User: The target is FlgN, a flagellar protein from Desulfobulbus sp., possibly just one domain of it, and the binder is a nanobody.

Target: MTDVRQTMEDSLALYRQLKCAMDMIERKLPLLDVAATVRATGELERLHERILGMDRKLLQEIRPENVHALEGQMEIRRSLLTEILEQNRTLLPKLKSRLAGYRNELLKIRSGITSMRGYQHKMNPRGGRINTVN

Starting nanobody: QVQLVESGGGLVQAGGSLRLSCAASGLTGPIIFVGWFRQAPGKEREFVAAIYSDGDTRYADSVKGRFTISRDNSKNTQYLQMNSLKPEDTAVYYCAAFVRYRIGYGRLLAYWGQGTQVTVSS

In silico complex, binder last:
Amino acid sequence: MTDVRQTMEDSLALYRQLKCAMDMIERKLPLLDVAATVRATGELERLHERILGMDRKLLQEIRPENVHALEGQMEIRRSLLTEILEQNRTLLPKLKSRLAGYRNELLKIRSGITSMRGYQHKMNPRGGRINTVN
Amino acid sequence: QVQLVESGGGLVQAGGSLRLSCAASGLTGPIIFVGWFRQAPGKEREFVAAIYSDGDTRYADSVKGRFTISRDNSKNTQYLQMNSLKPEDTAVYYCAAFVRYRIGYGRLLAYWGQGTQVTVSS
Repeated sequence: MTDVRQTMEDSLALYRQLKCAMDMIERKLPLLDVAATVRATGELERLHERILGMDRKLLQEIRPENVHALEGQMEIRRSLLTEILEQNRTLLPKLKSRLAGYRNELLKIRSGITSMRGYQHKMNPRGGRINTVN
Repeated sequence: QVQLVESGGGLVQAGGSLRLSCAASGLTGPIIFVGWFRQAPGKEREFVAAIYSDGDTRYADSVKGRFTISRDNSKNTQYLQMNSLKPEDTAVYYCAAFVRYRIGYGRLLAYWGQGTQVTVSS
């Protein structure tokens, strides 16, 4: 009971940290050189991995018997996710544009770009052995 | 836009039966589970029944053996068959869906219906 409520609070905190980081990166983008842009992308990637870990924990802890107690937190989470996805649609192209102007270190750039693409899509393959609606 | 719409509530005498329906629209990812909750006046909302996407079911002790949850995957509709109804089953019944969405982060979402009244007279 208390474990799932705490796990949800931890998840919300990670989403807020991600939003804050995206806001900061977007605000500073005109001032970032390529090296700073790569570091900023790495920060987003690390937050993404922590969010994925927390979501796996939530999937294990949320049950029919306890989900009603989380209704308000789930609504806040949905709102934050909507904001993050909308911001990502504008921020990702800006980051790609700045990275495209740098000499092509494909492995390093690909790691950053792959992480950003994962925000939009890669979360779905974990639903089973068959890639269905995940 | 995800919507859950309940129907089938009403007034019934003790010992009677009702069948609630919950139609879901706008879902863009797989359902983990769907279920029913109820709230009687002056009480906290409580779990009633749920069915997972693999068909596994869960029931509150107070309804086990009397209520049956089922799902028609082709219609995105779940049903709660309520038999041997008692006055203490009187409540607003809410359907809910817990789903996984195909959007980068935060793939675990829950949705709730507006509720349907069930009244069991003695």

Where is the site?

Reply: On the target's helices, around Y15, H48 to L59 and V67 to L92, and on its I62–E65 loop. Numbering is sequential along each chain, with no antibody scheme. Every structure and outcome here is a computed prediction, not a measurement.

User: Take R58K+G104R+Y105F. The binder's R58, in CDR2, grazes the target's E65. In CDR3, G104 has no steady partner and Y105 lies against the target's L18, H48, I51 and I84. Is this variant predicted to bind worse than the start?

Reply: No, better, so it becomes the incumbent, the best design so far and the base for further substitutions. K58 forms a salt bridge with the target's E65, despite like-charged R63 nearby. R104 brushes H48 and L52, and F105 rests on H48. The bridge may help, but no substitution is isolated.

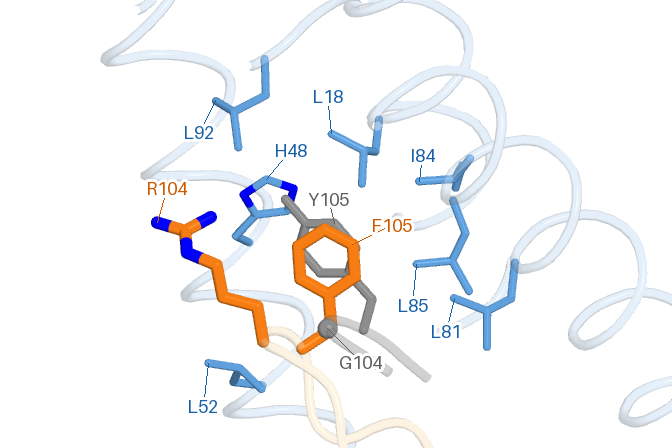
Y105F and G104R near target H48, L52 and I84, with old side chains gray, new ones orange and target residues blue. These views use one predicted model apiece and draw its polar contacts as dashes; some don't hold up in repeat predictions, and the text doesn't count them.

User: G106, in CDR3, only skims the target's L52 and D55. Does G106M improve the modelled fit?

Reply: No, predicted binding worsens. M106 meets the target's D55 and L59 and hydrogen-bonds to R77 through the backbone, but the binder's L108 loses D55 and its F33 loses I62. Methionine may crowd its neighbors.

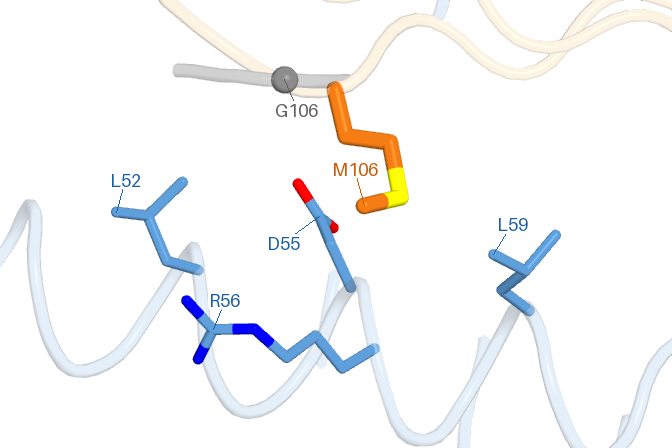
G106M beside target L52, D55, R56 and L59.

User: Now G106M+R107G, where R107 lies against the target's Y15 and L81 and hydrogen-bonds to Y15. True or false: this is predicted to favor binding.

Reply: True, and both carry forward. M106 now settles against the target's H48, I51 and L81, while G107 makes a backbone hydrogen bond to D55. Since G106M alone hurts, removing arginine probably gives methionine room to reach this largely hydrophobic patch.

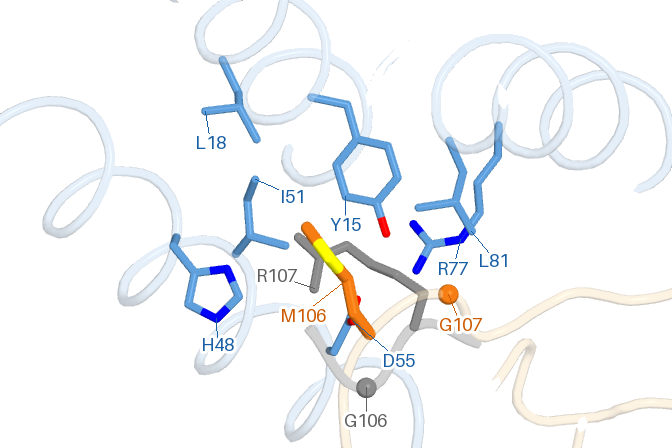
G106M and R107G among target Y15, H48, I51, D55 and L81.

User: F33, in CDR1, covers the target's I62, R63, P64 and V67. In CDR3, Y101 touches L81 and L85, and F105 touches H48 and L52. Is the binder expected to be worse after F33V+Y101N+F105Y?

Reply: Yes, far worse, with no reliable placement on the target. Losing two aromatic rings may strip hydrophobic cover, though the blame cannot be divided.

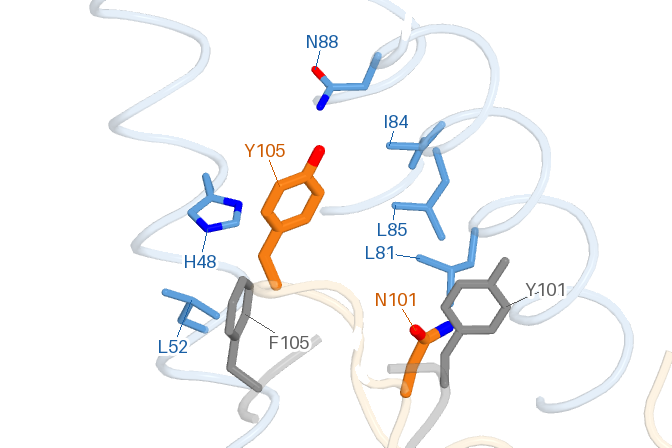
F105Y and Y101N, overlaid on the earlier pose, near target H48, L52, L81 and L85.

User: Y52, in CDR2, rests on the target's P64, and G107 bonds to D55. L108, in CDR3, contacts D55, L58 and L59, with a backbone bond to R77. What is Y52F+G107A+L108V likely to do to binding?

Reply: Likely diminish it greatly. F52 keeps P64, but A107 loses the D55 bond, and V108 trades D55 and L58 for I62 and M74. The loop may need glycine's flexibility, leucine's reach, or both.

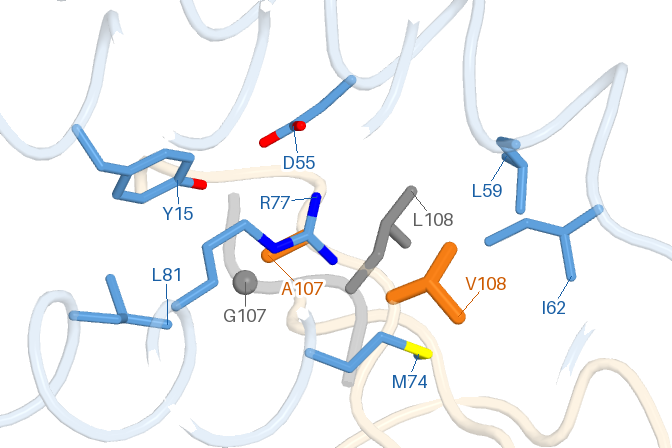
L108V and G107A near target D55, L59, I62, M74 and R77.

User: With F105 on the target's H48 and L52, G107 on D55 and L108 on D55, L58 and L59, does F105K+G107I+L108K bring stronger predicted binding?

Reply: No, it is expected to weaken sharply, and no dependable complex emerges. Lysine may be unwelcome among the target's leucines, and isoleucine may restrict the loop.

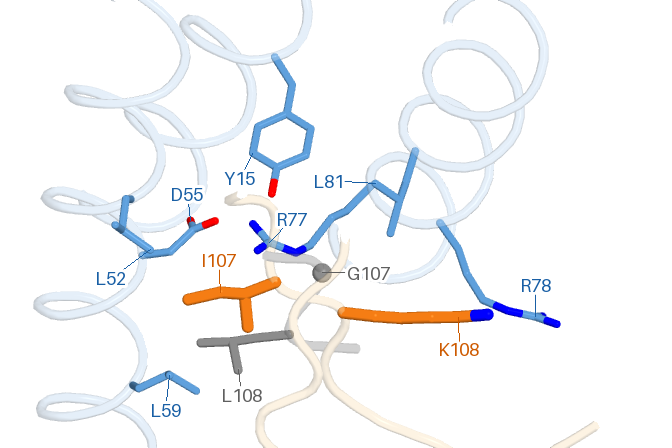
G107I and L108K near target D55, L59, R77 and L81.

User: R100, in CDR3, just brushes the target's L59. Is R100G predicted to bind worse than the incumbent?

Reply: Yes, worse. G100 has no steady partner. So small a loss of contact hardly explains it; perhaps arginine supports the loop's shape.

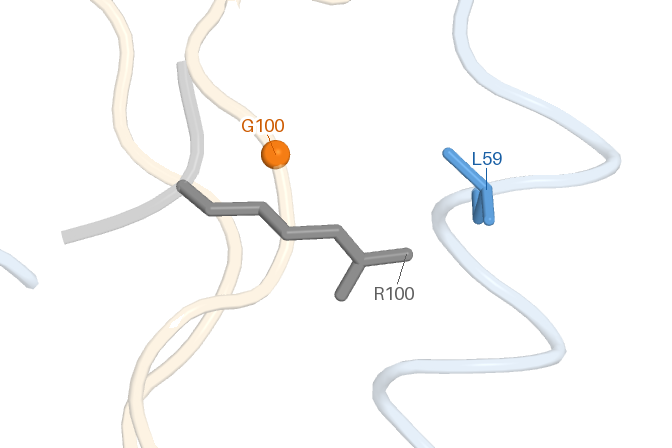
R100G beside target L59.

User: Y111, in CDR3, leans on the target's R78. Does Y111L improve the modelled interface?

Reply: No, predicted binding worsens. L111 loses R78, and the binder's L109 lets go of R77 and L81. A flat ring probably suits arginine's face better than leucine does.

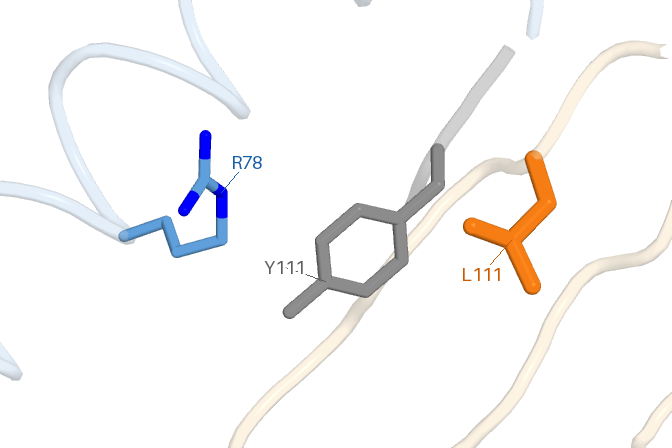
Y111L beside target R78.

User: L108 contacts the target's D55, L58 and L59, L109 spans R77, R78 and L81, and Y111 meets R78. True or false: L108I+L109G+Y111E would be expected to favor binding.

Reply: False; it is predicted to disfavor it heavily. I108 keeps leucine's partners and E111 forms a salt bridge with R78, but G109 merely grazes M74, and the binder's Y101 leaves L81 and L85. The bridge seemingly cannot replace the lost packing.

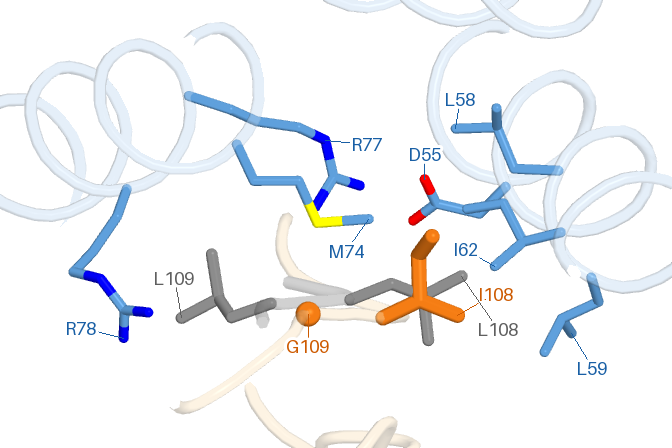
L108I and L109G near target L58, L59, M74, R77 and R78.

User: F33 covers the target's loop, Y101 touches L81 and L85, and G107 bonds to D55. Is the binder expected to be worse after F33V+Y101M+G107I?

Reply: Yes, much worse, and its position is uncertain. All three new side chains are hydrophobic, so size and shape probably matter too.

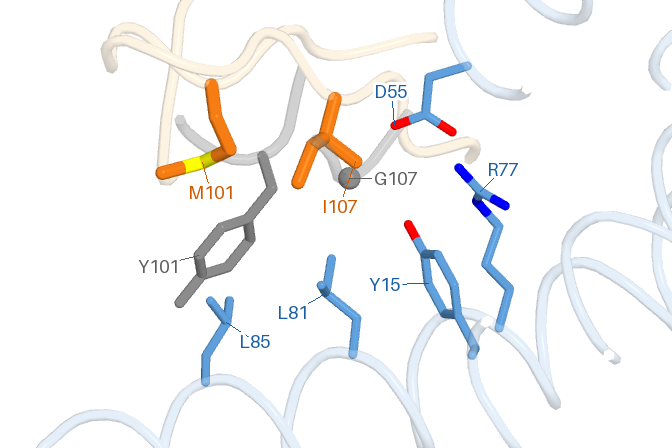
G107I and Y101M, overlaid on the earlier pose, near target D55, L81 and L85.

User: F98, in CDR3, sits against the target's I62 and M74. What is F98R likely to do?

Reply: Likely diminish binding drastically, leaving no trustworthy docked structure. This single substitution would put a charge in a hydrophobic spot, which plausibly explains it.

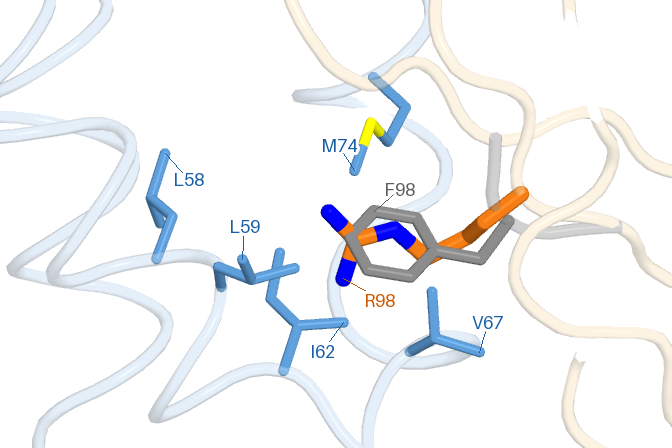
F98R, overlaid on the earlier pose, among target L58, L59, I62, V67 and M74.

User: F105 rests on the target's H48 and L52. Does F105E bring stronger predicted binding?

Reply: No, it roughly matches the incumbent, which stays. E105 only skims the target's L85, while the binder's M106 picks up L18. The loop may rearrange to compensate.

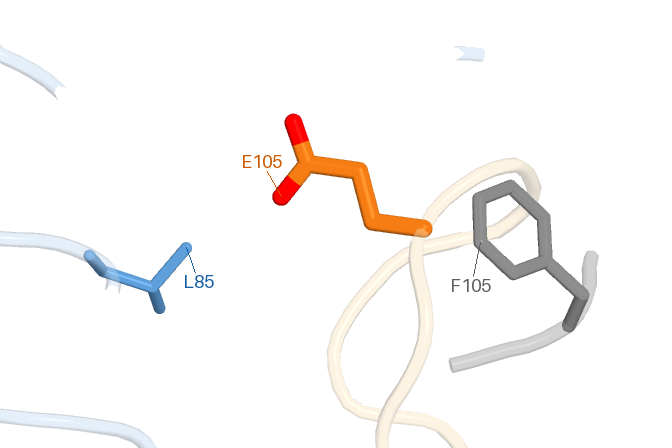
F105E near target L85, with the old binder overlaid on the new pose.

User: M106 contacts the target's H48, I51 and L81, L109 spans R77, R78 and L81, and Y111 meets R78. Is M106N+L109Y+Y111D predicted to bind worse?

Reply: Yes, far worse. N106 shifts to L52 and D55, Y109 keeps only R78, and D111 forms a salt bridge with it. Again, a charge pair apparently fails to offset lost hydrophobic contact.

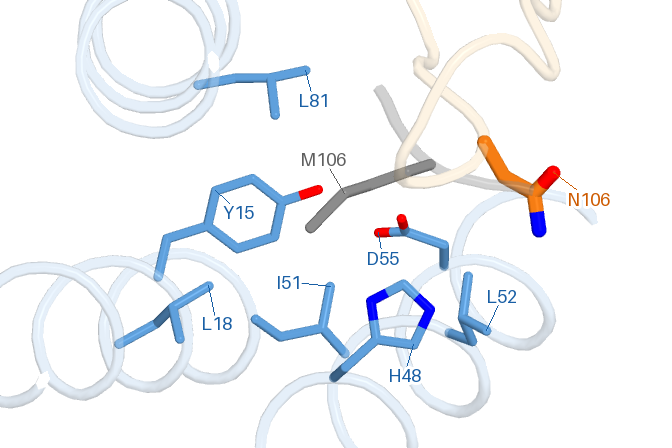
M106N near target H48, I51, L52, D55 and L81.

User: F33 covers the target's I62, R63, P64 and V67, and L108 contacts D55, L58 and L59. Does F33Y+L108F improve the modelled fit?

Reply: No, predicted binding worsens. Y33 hydrogen-bonds to the R63 backbone but gives up I62 and V67. F108 spreads onto I62 and M74, while the binder's I32 loses L59. The larger side chains may displace existing packing.

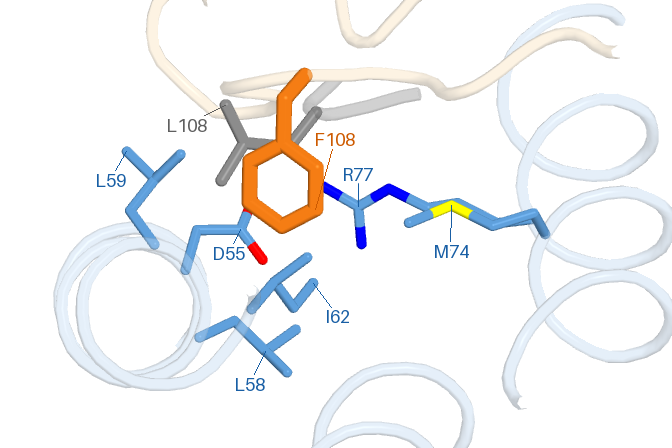
L108F among target D55, L58, L59, I62, M74 and R77.

User: Y101 touches the target's L81 and L85, and G107 bonds to D55. True or false: Y101R+G107I is predicted to favor binding.

Reply: False; predicted binding falls steeply. R101 finds no steady partner, and I107 loses D55, only brushing R77, L81 and L85. Either lost aromatic contact or a stiffer loop could be responsible.

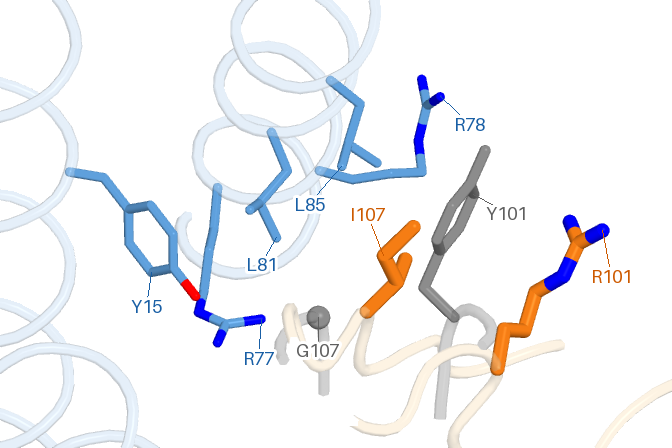
G107I and Y101R near target Y15, R77, L81 and L85.

User: I103, in CDR3, has no steady target contact in the incumbent. Is the binder expected to be worse after I103G?

Reply: No, better, and this becomes the incumbent. G103 has no steady partner either, but the binder's R104 gains a backbone hydrogen bond to the target's H48, and F105 reaches Y15 and L18, although G107 loses its D55 bond. Glycine may let the loop seat more comfortably.

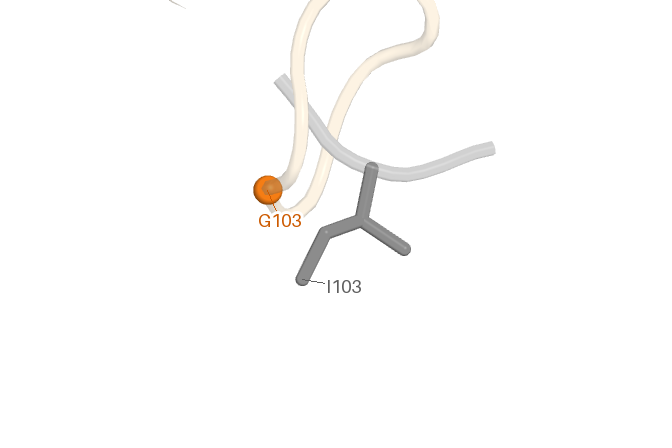
I103G, with the old binder overlaid on the new pose and no target residue close enough to draw.

User: R104 now lies against the target's H48 and makes that backbone bond. What is R104G likely to do?

Reply: Likely diminish binding greatly. G104 makes no lasting contact, the binder's F105 loses Y15 and I51, and M106 loses R56. Arginine may anchor this stretch, or consecutive glycines may leave it too loose.

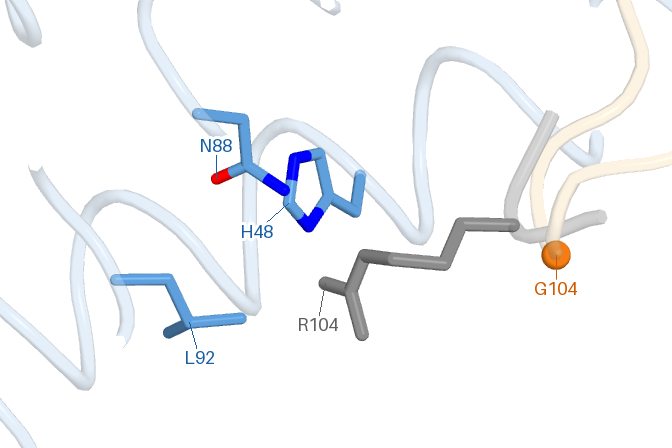
R104G near target H48, N88 and L92.

User: Which design is best overall, and what does this target want?

Reply: The best carries R58K+I103G+G104R+Y105F+G106M+R107G. It has a confidently modelled interface and is predicted to bind far better than the start.

Final nanobody: QVQLVESGGGLVQAGGSLRLSCAASGLTGPIIFVGWFRQAPGKEREFVAAIYSDGDTKYADSVKGRFTISRDNSKNTQYLQMNSLKPEDTAVYYCAAFVRYRGRFMGLLAYWGQGTQVTVSS

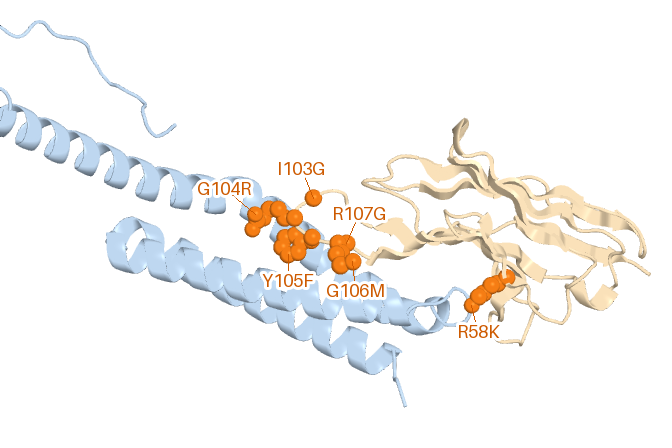
The whole final complex, target pale blue and binder pale orange, with side chains that differ from the start as orange spheres.

The predictions favor hydrophobic packing from a CDR3 that can bend. Single substitutions support the binder's F98 on the target's I62 and M74, Y111 on R78, R104 on H48, and keeping R100. Combined substitutions suggest, less firmly, aromatic F33 on the target's loop, Y101 on L85, and leucines at 108 and 109 against L58, L59 and R77 to L81.

Glycine is favored at binder positions 103 and 107, and methionine at 106 helps only alongside G107. F105 ends up in a broad, mostly hydrophobic patch from the target's Y15 to L85, though an earlier incumbent tolerates glutamate there. The binder's K58 and framework R45 pair with the target's E65 and E71, while framework F37, F47 and W112 cover P64 to E71.

The predictions argue against arginine at binder position 98, glycine at 100 or 104, bulk at 107, and trading hydrophobic packing for a salt bridge to the target's R78.